Designing a minibinder against leucyl/phenylalanyl-tRNA–protein transferase

How can a small helical protein hold on to a surface where greasy side chains lie among charged groups and loop backbone? Covering nonpolar surface is generally favorable, but a polar group stripped of water needs a new partner. This is the problem posed by a site on leucyl/phenylalanyl-tRNA–protein transferase from Yersinia pseudotuberculosis serotype O:3. All structures and outcomes here are computed predictions, untested by experiment.

Target sequence: MRVTQLSSQSFIFPSPELALREPNGLLALGGDLTAPRLLAAYQRGIFPWFNPGEMILWWSPDPRAVLFPEDLHISRSMRRFIRHCPYRFTLNHAFADVISACATERDEGTWIGRDVQQAYCQLHALGHAHSLEVWLENELVGGLYGVAVGAVFCGESMFSRADNASKSALMVFCHHFTQHGGELIDCQVLNAHTASLGAVEIPRNFFLQQLSQLQFSPLPAECWLPQSLNFSSAMQ

Starting binder, 65 residues: MSDDDFDELFKGADSPEYLLLAALLAFLIANGVSPEEIYRIIRVMKRLDPEDKEEYFEWIKERLR

Structure prediction before any mutation:
């Protein structure tokens, strides 16, 4: 059993092809959560996922779950909902609140400890991590966050405190993202929720080929500016 | 121990259990534990009820200090 232990002296990762088959995608141990390290990882299709207080674990699973934004599934009931949607949507207004809510509102969010929240807030301050907020009046009721690598958005987590909040977030995000040249959403590992929204599994090597090209397709700066977002009439 | 043997150890784990098993595996590798002993330790962990798994992991950490 060979898994690379990362050096504190460089941001180099082993090839994702060296990742274990079981546990699927475990590639490397240790390192740090500094912005240069995180960016080097995401640019190579590698992400951290580990429990608070434990060693940092780095993953590149095979197969990889992705969402092609044009394949987002929108049910008839959801289309009816959006015609009278009570929510407001913003981009990059409350990143810290979104990642904190993901950590507390979801059973699968317990890995998002204080160190992870601090690291991703720093990525956000540097313009690499982004959030979409869902508001009912002045209350945050849903959202999502992730890391942008050119035309790829690596979705990290989303939460919902009200009906259809996370689905609404993803719909608004996908429209906004594609309008600005976004092409691929990285979902890491498929689950029932993301599958119901149209996510699919692809071979890791195919994902990495897409990532190697799309990371050099920068989106316009206005894509990620803090702003209000709305459903497009075409989505209704 | 082959990679196939480790495949069987993780069969059926859900997401929270999967991450805990992976954390234990990583800890044992970092401490130079042999593949054969890792296999035995992970098999014990997998058979425990969820509330006992974290306690067992802490017990393992204490023994390898």
């Amino acid at each position: 059993m060979r898994v690379t232990q990362l050096s504190s002296q460089s941001f180099i990762f082993p090839s994702p092809e060296l990742a274990l088959r079981e546990p699927n995608g475990l590639l490397a141990l240790g390192g740090d959560l500094t912005a240069p390290r995180l960016l080097a990882a995401y640019q190579r299709g590698i992400f951290p996922w580990f429990n608070p207080g434990e060693m940092i674990l780095w993953w590149s699973p095979d197969p990889r779950a992705v969402l092609f934004p044009e394949d987002l599934h929108i049910s008839r009931s959801m289309r009816r909902f959006i015609r009278h949607c009570p929510y407001r949507f913003t981009l990059n207004h409350a990143f810290a609140d979104v990642i904190s809510a993901c950590a507390t509102e979801r059973d699968e969010g317990t890995w998002i400890g204080r160190d992870v929240q601090q690291a991703y807030c720093q990525l956000h301050a540097l313009g690499h991590a982004h959030s979409l907020e869902v508001w009912l009046e002045n209350e945050l009721v849903g959202g999502l966050y992730g890391v942008a690598v050119g035309a790829v958005f690596c979705g990290e987590s989303m939460f919902s405190r009200a009906d259809n909040a996370s689905k609404s977030a993803l719909m608004v995000f996908c429209h906004h993202f594609t309008q600005h040249g976004g092409e691929l959403i990285d979902c890491q590992v498929l689950n029932a929720h993301t599958a119901s929204l149209g996510a699919v599994e692809i071979p890791r090597n195919f994902f990495l080929q897409q990532l190697s090209q799309l990371q050099f397709s920068p989106l316009p700066a206005e894509c990620w500016l803090p702003q209000s977002l709305n459903f497009s009439s075409a989505m209704q | 121990m082959s990679d196939d043997d480790f495949d069987e150890l993780f069969k059926g784990a859900d997401s929270p259990e999967y991450l805990l098993l992976a954390a234990l595996l990583a800890f044992l590798i970092a401490n130079g534990v042999s593949p054969e002993e890792i296999y035995r330790i992970i098999r014990v962990m997998k058979r425990l009820d969820p509330e006992d798994k974290e306690e067992y992991f802490e017990w393992i950490k204490e023994r390898l200090r």

The starting binder has no reliable placement on the target. It is the first running best, and each mutant is built from and compared with the running best of the moment.

1. What does Ala30Gln, in the binder's helix 2, do? Result: Predicted affinity is about the same, and the substitution is dropped. Glutamine offers reach and hydrogen bonding that alanine lacks, but the binder still finds no definite position.

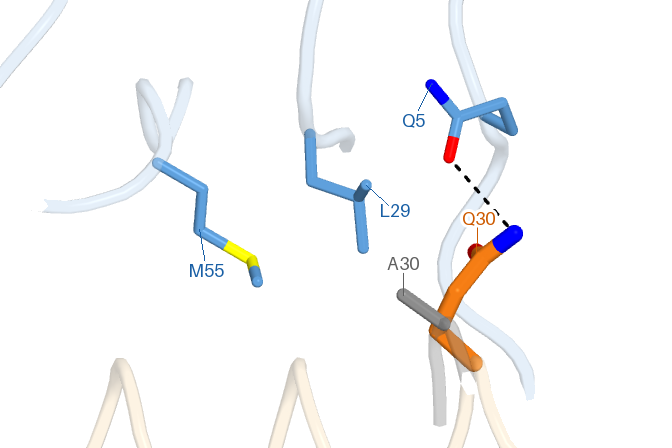
Ala30Gln near target Gln5, Leu29 and Met55, with the old side chain gray, the new one orange and target residues blue. These views use one predicted model apiece and draw its polar contacts as dashes; a bond that most other predictions lack is treated as absent in the text.

2. How does Asp4Tyr/Tyr18Ile/Phe27Val, spanning helices 1 and 2, fare? Result: The mutant is predicted to bind as poorly as the start, which stays the running best. Adding a ring to helix 1 while removing two from helix 2 yields no dependable interface.

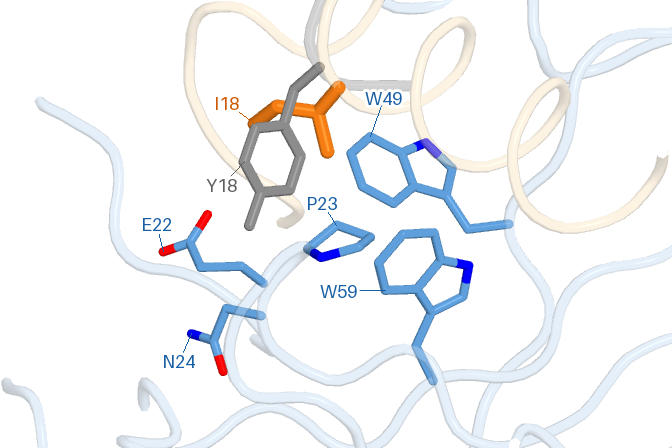
Tyr18Ile with target Glu22, Pro23, Asn24, Trp49 and Trp59.

3. What follows from Leu19Asn in helix 2? Result: The modelled interaction remains just as poor, so leucine stays. A polar amide replaces a hydrocarbon of similar size, and neither version docks convincingly.

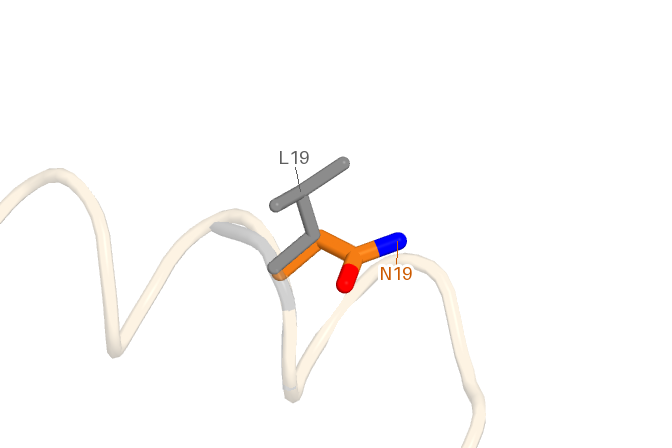
Leu19Asn, with the old binder laid onto the new pose and no target residue near enough to draw.

4. What is the effect of Asp7Ala/Ala23Gln, in helices 1 and 2? Result: Predicted affinity rises, and this becomes the running best. The binder now has a defined position, with its Ala7 against target Glu22. Binder Gln23 lies against target Phe50, Glu54 and Leu57 and hydrogen-bonds to the backbone of target Asn51 and Met55. The amide plausibly anchors helix 2 to that loop, while losing aspartate may relieve repulsion from target Glu22. Their contributions cannot be separated.

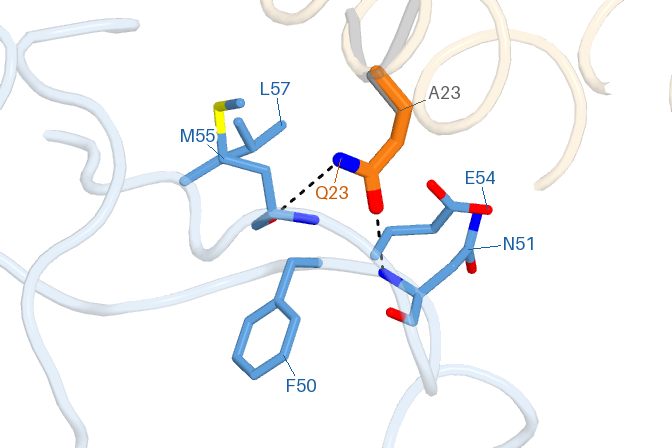
Ala23Gln with target Phe50, Asn51, Glu54, Met55 and Leu57.

5. How does Phe10Tyr/Leu19Ile/Phe57Asn, in helices 1, 2 and 4, compare? Result: It is predicted to bind worse and is set aside. In the running best, binder Phe10 rests on target Pro23, binder Leu19 on target Trp49, Phe50 and Asn51, and binder Phe57 grazes target Glu54. The mutant loses its defined position. An added hydroxyl or altered branching could disturb the packing, but no single cause is isolated.

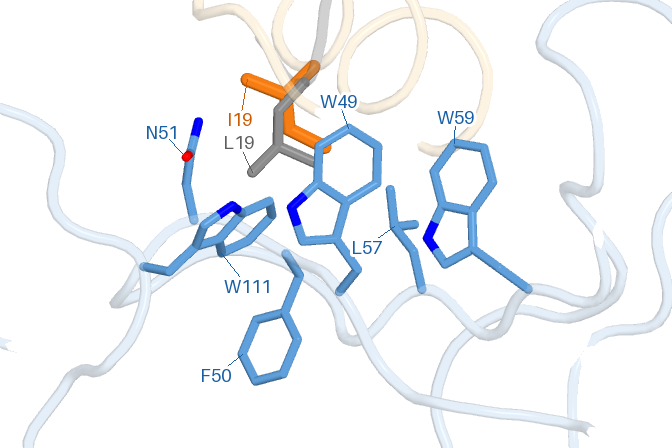
Leu19Ile with target Trp49, Phe50, Asn51, Leu57, Trp59 and Trp111.

6. What happens with Asp3Met/Leu19Phe/Gln23Leu? Result: The modelled interaction gets weaker, and the running best stands. Binder Asp3, in helix 1, has no lasting contact to lose, so the now uncertain docking more likely reflects helix 2. Leucine cannot reproduce the side-chain hydrogen bonds of binder Gln23, and phenylalanine may crowd target Trp49 and Phe50.

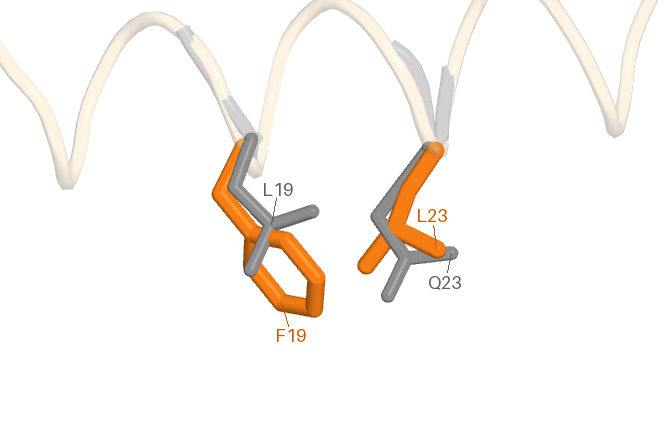
Gln23Leu and Leu19Phe, with the old binder overlaid on the new pose and no target residue within drawing range.

7. What does Ala22Ile/Ala30Gly, both in helix 2, do? Result: Predicted affinity falls sharply, and both alanines stay. Binder Ala22 fits against target Pro23 and Trp59, and binder Ala30 against target Met55, whereas the mutant has no settled placement. Isoleucine may be too bulky for its space, and glycine both removes a methyl and tends to destabilize helices.

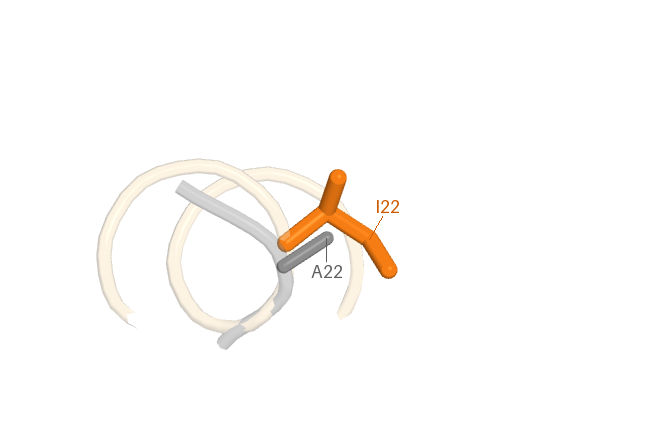
Ala22Ile, with the old binder superposed on the new pose and no target residue close enough to show.

8. How does Pro16Tyr/Leu19Asp/Ala30Leu, all in helix 2, fare? Result: It is predicted to bind far worse and is discarded. Binder Pro16 has no regular partner, but the contacts of binder Leu19 and Ala30 give way to uncertain docking. Putting a carboxylate against target Trp49 and Phe50 is a likely penalty, although the other substitutions may contribute.

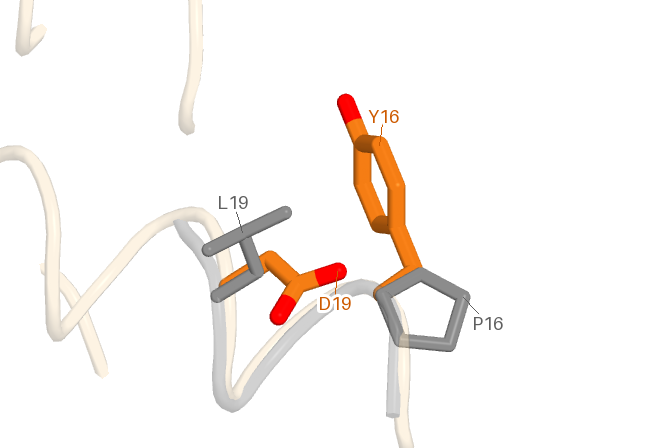
Leu19Asp and Pro16Tyr, with the old binder laid onto the new pose and no target residue in range.

9. What comes of Leu20Tyr/Phe27Val in helix 2? Result: The pair is expected to reduce affinity and is not kept. Binder Leu20 only brushes target Asn51, and binder Phe27 has no persistent contact, yet the mutant cannot be placed reliably. The contacts do not explain this loss.

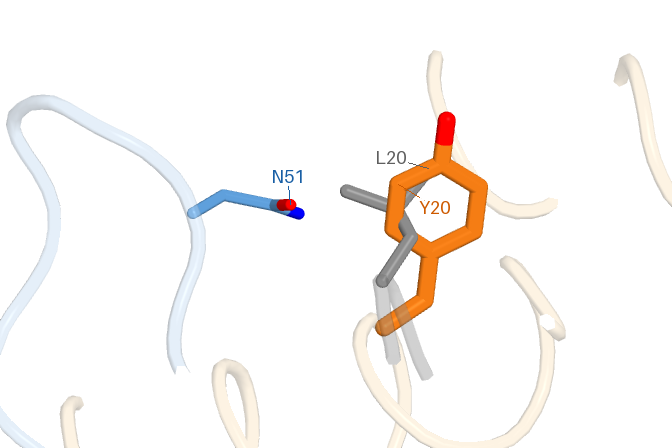
Leu20Tyr beside target Asn51.

10. What about Phe27Val/Asp52Gly, in helices 2 and 4? Result: Predicted affinity probably falls, so the running best is unchanged. Neither position steadily engages the target before or after. The binder shifts, bringing its Ser15 against target Glu108. Any penalty may be indirect, since valine and glycine are both relatively poor helix formers.

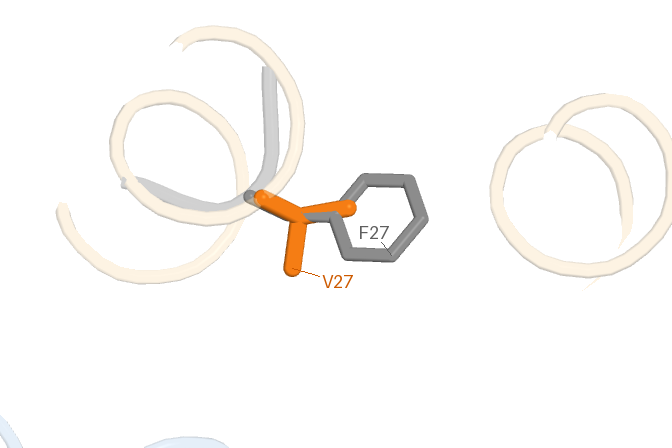
Phe27Val, with no target residue near enough to draw.

11. How does Pro16Arg/Leu20Tyr/Ile42Val, in helices 2 and 3, compare? Result: The modelled interaction gets stronger, and all three are carried forward. The binder shifts, and its Arg16 lightly touches target Asp107 and Thr110, where proline had no steady contact. Binder Tyr20 grazes target Asn51 as leucine did, and binder position 42 still has no partner. Attraction to the aspartate or an altered start to helix 2 might help, but such faint contacts settle little. Leu20Tyr also appears in mutant 9, so its company evidently matters.

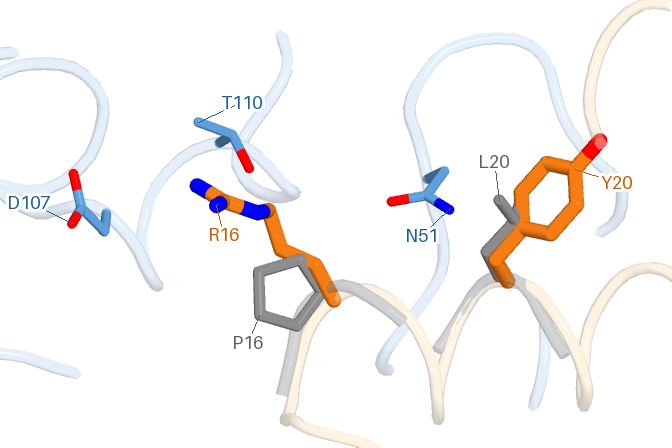
Pro16Arg and Leu20Tyr with target Asn51, Asp107 and Thr110.

12. What is the effect of Ser15Ala/Leu25Met/Arg65Gln, in helix 2 and the tail? Result: Predicted affinity rises slightly, giving a new running best. Binder Ala15 still skims target Trp49 and Glu108, binder Met25 inherits leucine's contacts with target Met1 and Pro23, and the tail residue stays unengaged. Binder Ala30 loses its packing against target Met55. Nothing in these contacts clearly accounts for the small gain.

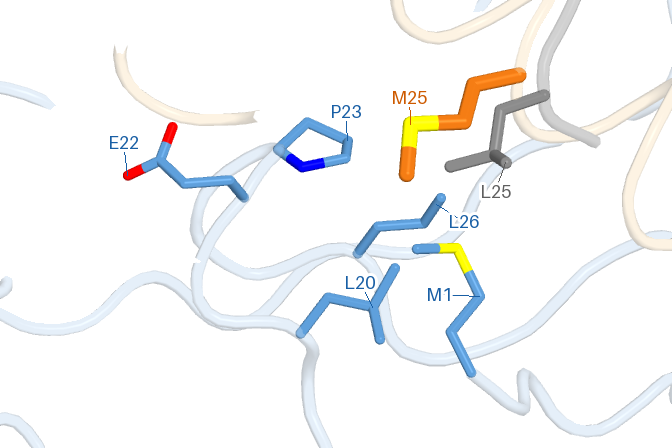
Leu25Met with target Met1, Leu20, Glu22, Pro23 and Leu26.

13. What does Ala30Val in helix 2 do? Result: It is expected to enhance affinity greatly and joins the running best. Alanine scarcely reaches target Gln5, Leu29 and Met55, whereas valine sits firmly against target Val3, Gln5 and Leu29. Its extra methyl groups apparently fill a partly nonpolar space, and here one substitution earns the credit. Elsewhere, binder Leu19 reaches target Trp59, and the backbone of binder Arg16 hydrogen-bonds to target Asn51. Binder Gln23 trades its bond to target Asn51 for one to target Glu54. The gain comes despite binder Ala22 leaving target Pro23 and binder Lys61 losing a salt bridge to target Glu54.

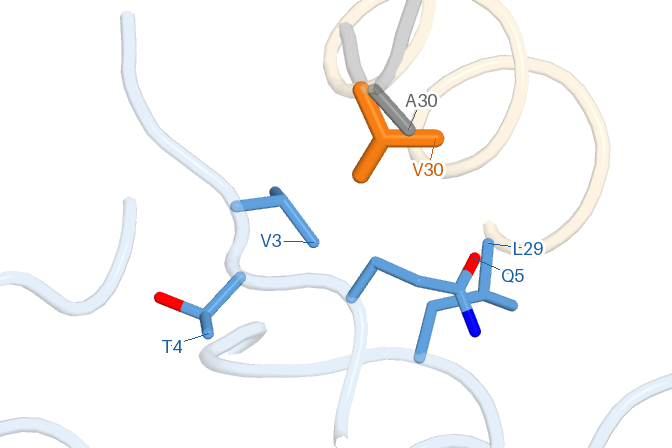
Ala30Val with target Val3, Thr4, Gln5 and Leu29, the old binder overlaid on the new pose.

14. What follows from Phe6Ile/Phe10Asn/Arg16Gln, in helices 1 and 2? Result: The modelled interaction gets much weaker, and the mutant is dropped. The phenylalanine contacts with target Met1 and Pro23 disappear: binder Ile6 merely brushes target His193, and binder Asn10 has no steady partner. Binder Gln16 hydrogen-bonds to the backbone of target Glu108, replacing the link to target Asn51. The shifted binder gains a salt bridge from its Asp5 to target Lys167 but loses packing at target Arg21, Glu22 and Trp49. The two rings may help hold helix 1 in place, though neither is tested alone.

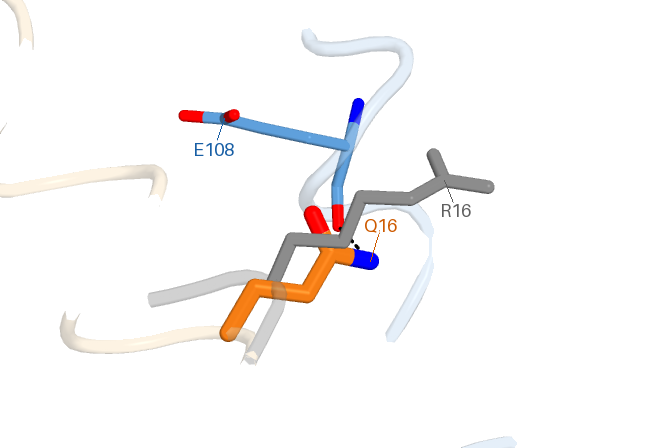
Arg16Gln with target Glu108, the old binder superposed on the new pose.

15. How does Met25Asp in helix 2 fare? Result: Predicted affinity falls steeply, so methionine stays. Packing against target Met1 and Pro23 is exchanged for a salt bridge with target Arg2. The binder moves, its Asp4 hydrogen-bonding to target Ser160 and Asn164 while helix 1 loses contacts with target Met1, Arg21 and Glu22. New polar pairings apparently cannot repay the loss of nonpolar packing here.

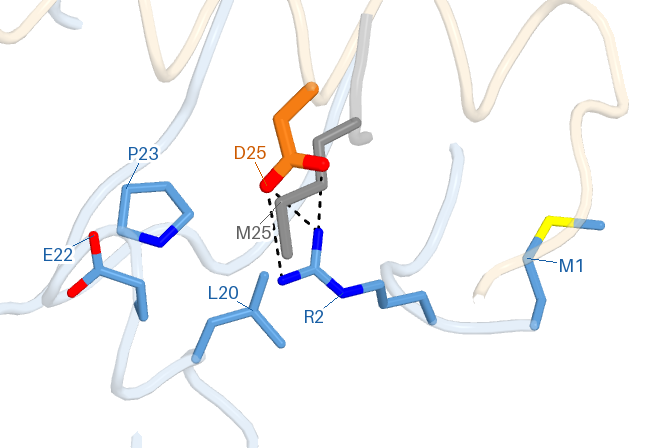
Met25Asp with target Met1, Arg2, Leu20, Glu22 and Pro23.

16. What happens with Tyr18Lys/Met25Val/Val30His, all in helix 2? Result: The mutant is predicted to bind far worse and is not retained. Binder Tyr18 normally lies against target Pro23, Trp49 and Trp59, and lysine replaces that ring with a flexible, charged chain. The other substitutions shorten binder Met25 and put a larger, polar ring in place of binder Val30. Any of these could explain why a clear binding position is lost.

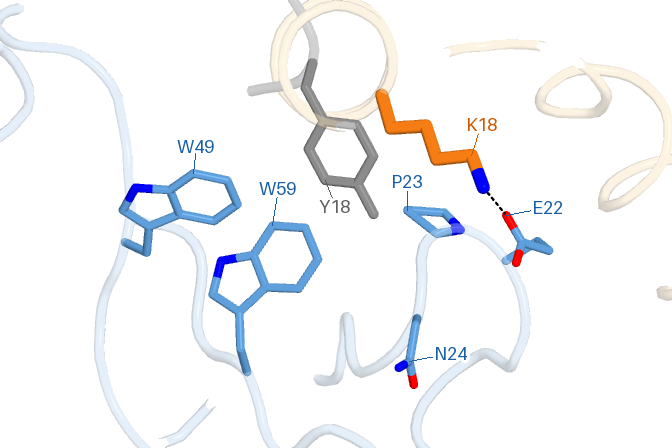
Tyr18Lys with target Glu22, Pro23, Asn24, Trp49 and Trp59.

17. What comes of Leu19Asn/Tyr20Phe/Gln23Glu, also in helix 2? Result: The set is expected to reduce affinity greatly, and the running best stands. No dependable placement survives. Asparagine probably suits target Trp49, Phe50 and Trp59 less well than leucine. Glutamate lacks glutamine's hydrogen-bond donor and may repel target Glu54, against which binder Tyr20 also rests. The cost of removing the tyrosine hydroxyl cannot be separated from these effects.

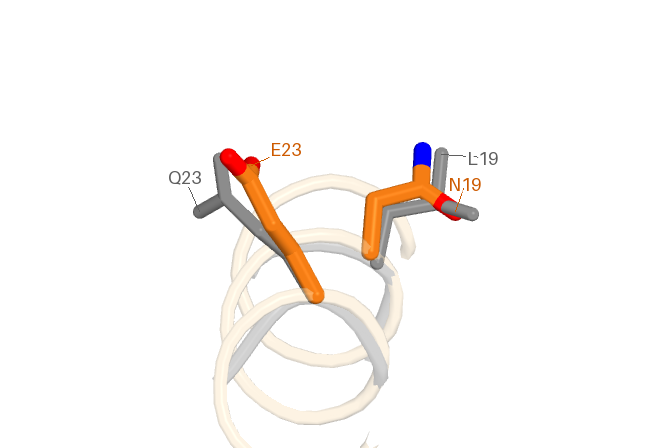
Leu19Asn and Gln23Glu, with the old binder laid onto the new pose and no target residue close enough to draw.

The best design overall is mutant 13, which carries Asp7Ala/Ser15Ala/Pro16Arg/Leu20Tyr/Ala23Gln/Leu25Met/Ala30Val/Ile42Val/Arg65Gln. It is predicted to bind far better than the start, with a confidently modelled interface.

Final sequence: MSDDDFAELFKGADAREYLYLAQLMAFLIVNGVSPEEIYRIVRVMKRLDPEDKEEYFEWIKERLQ

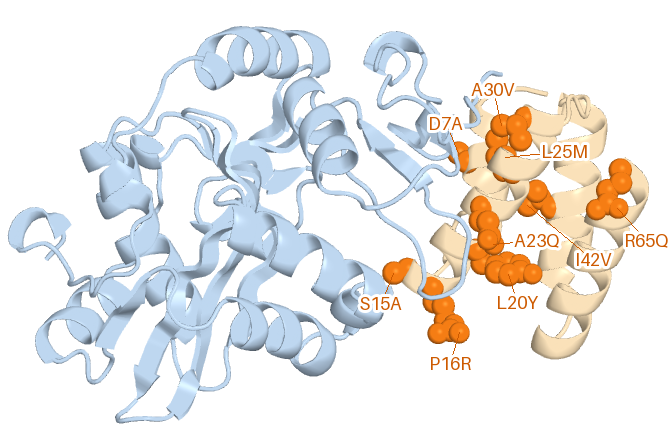
The final complex, with the target pale blue, the binder pale orange and side chains that differ from the start as orange spheres.

Against this target, the predictions favor a mostly nonpolar face on helix 2 with a neutral polar anchor. Binder Tyr18, Leu19 and a small Ala22 cover the patch around target Trp49 and Trp59, while binder Gln23 hydrogen-bonds to target Glu54 and the backbone of target Met55. Methionine or leucine at binder position 25 meets target Met1 and Pro23. Valine at binder position 30, the only substitution shown to help by itself, fits against target Val3, Gln5 and Leu29. Helix 1 adds support, with binder Phe6, Ala7 and Phe10 on target Met1, Glu22 and Pro23 respectively.

The predictions most clearly disfavor aspartate at binder position 25, even with its salt bridge. Less directly, because the substitutions come in groups, they argue against charge at binder positions 18, 19 and 23, extra bulk at 22, and removing the amide at 23 or the rings of helix 1.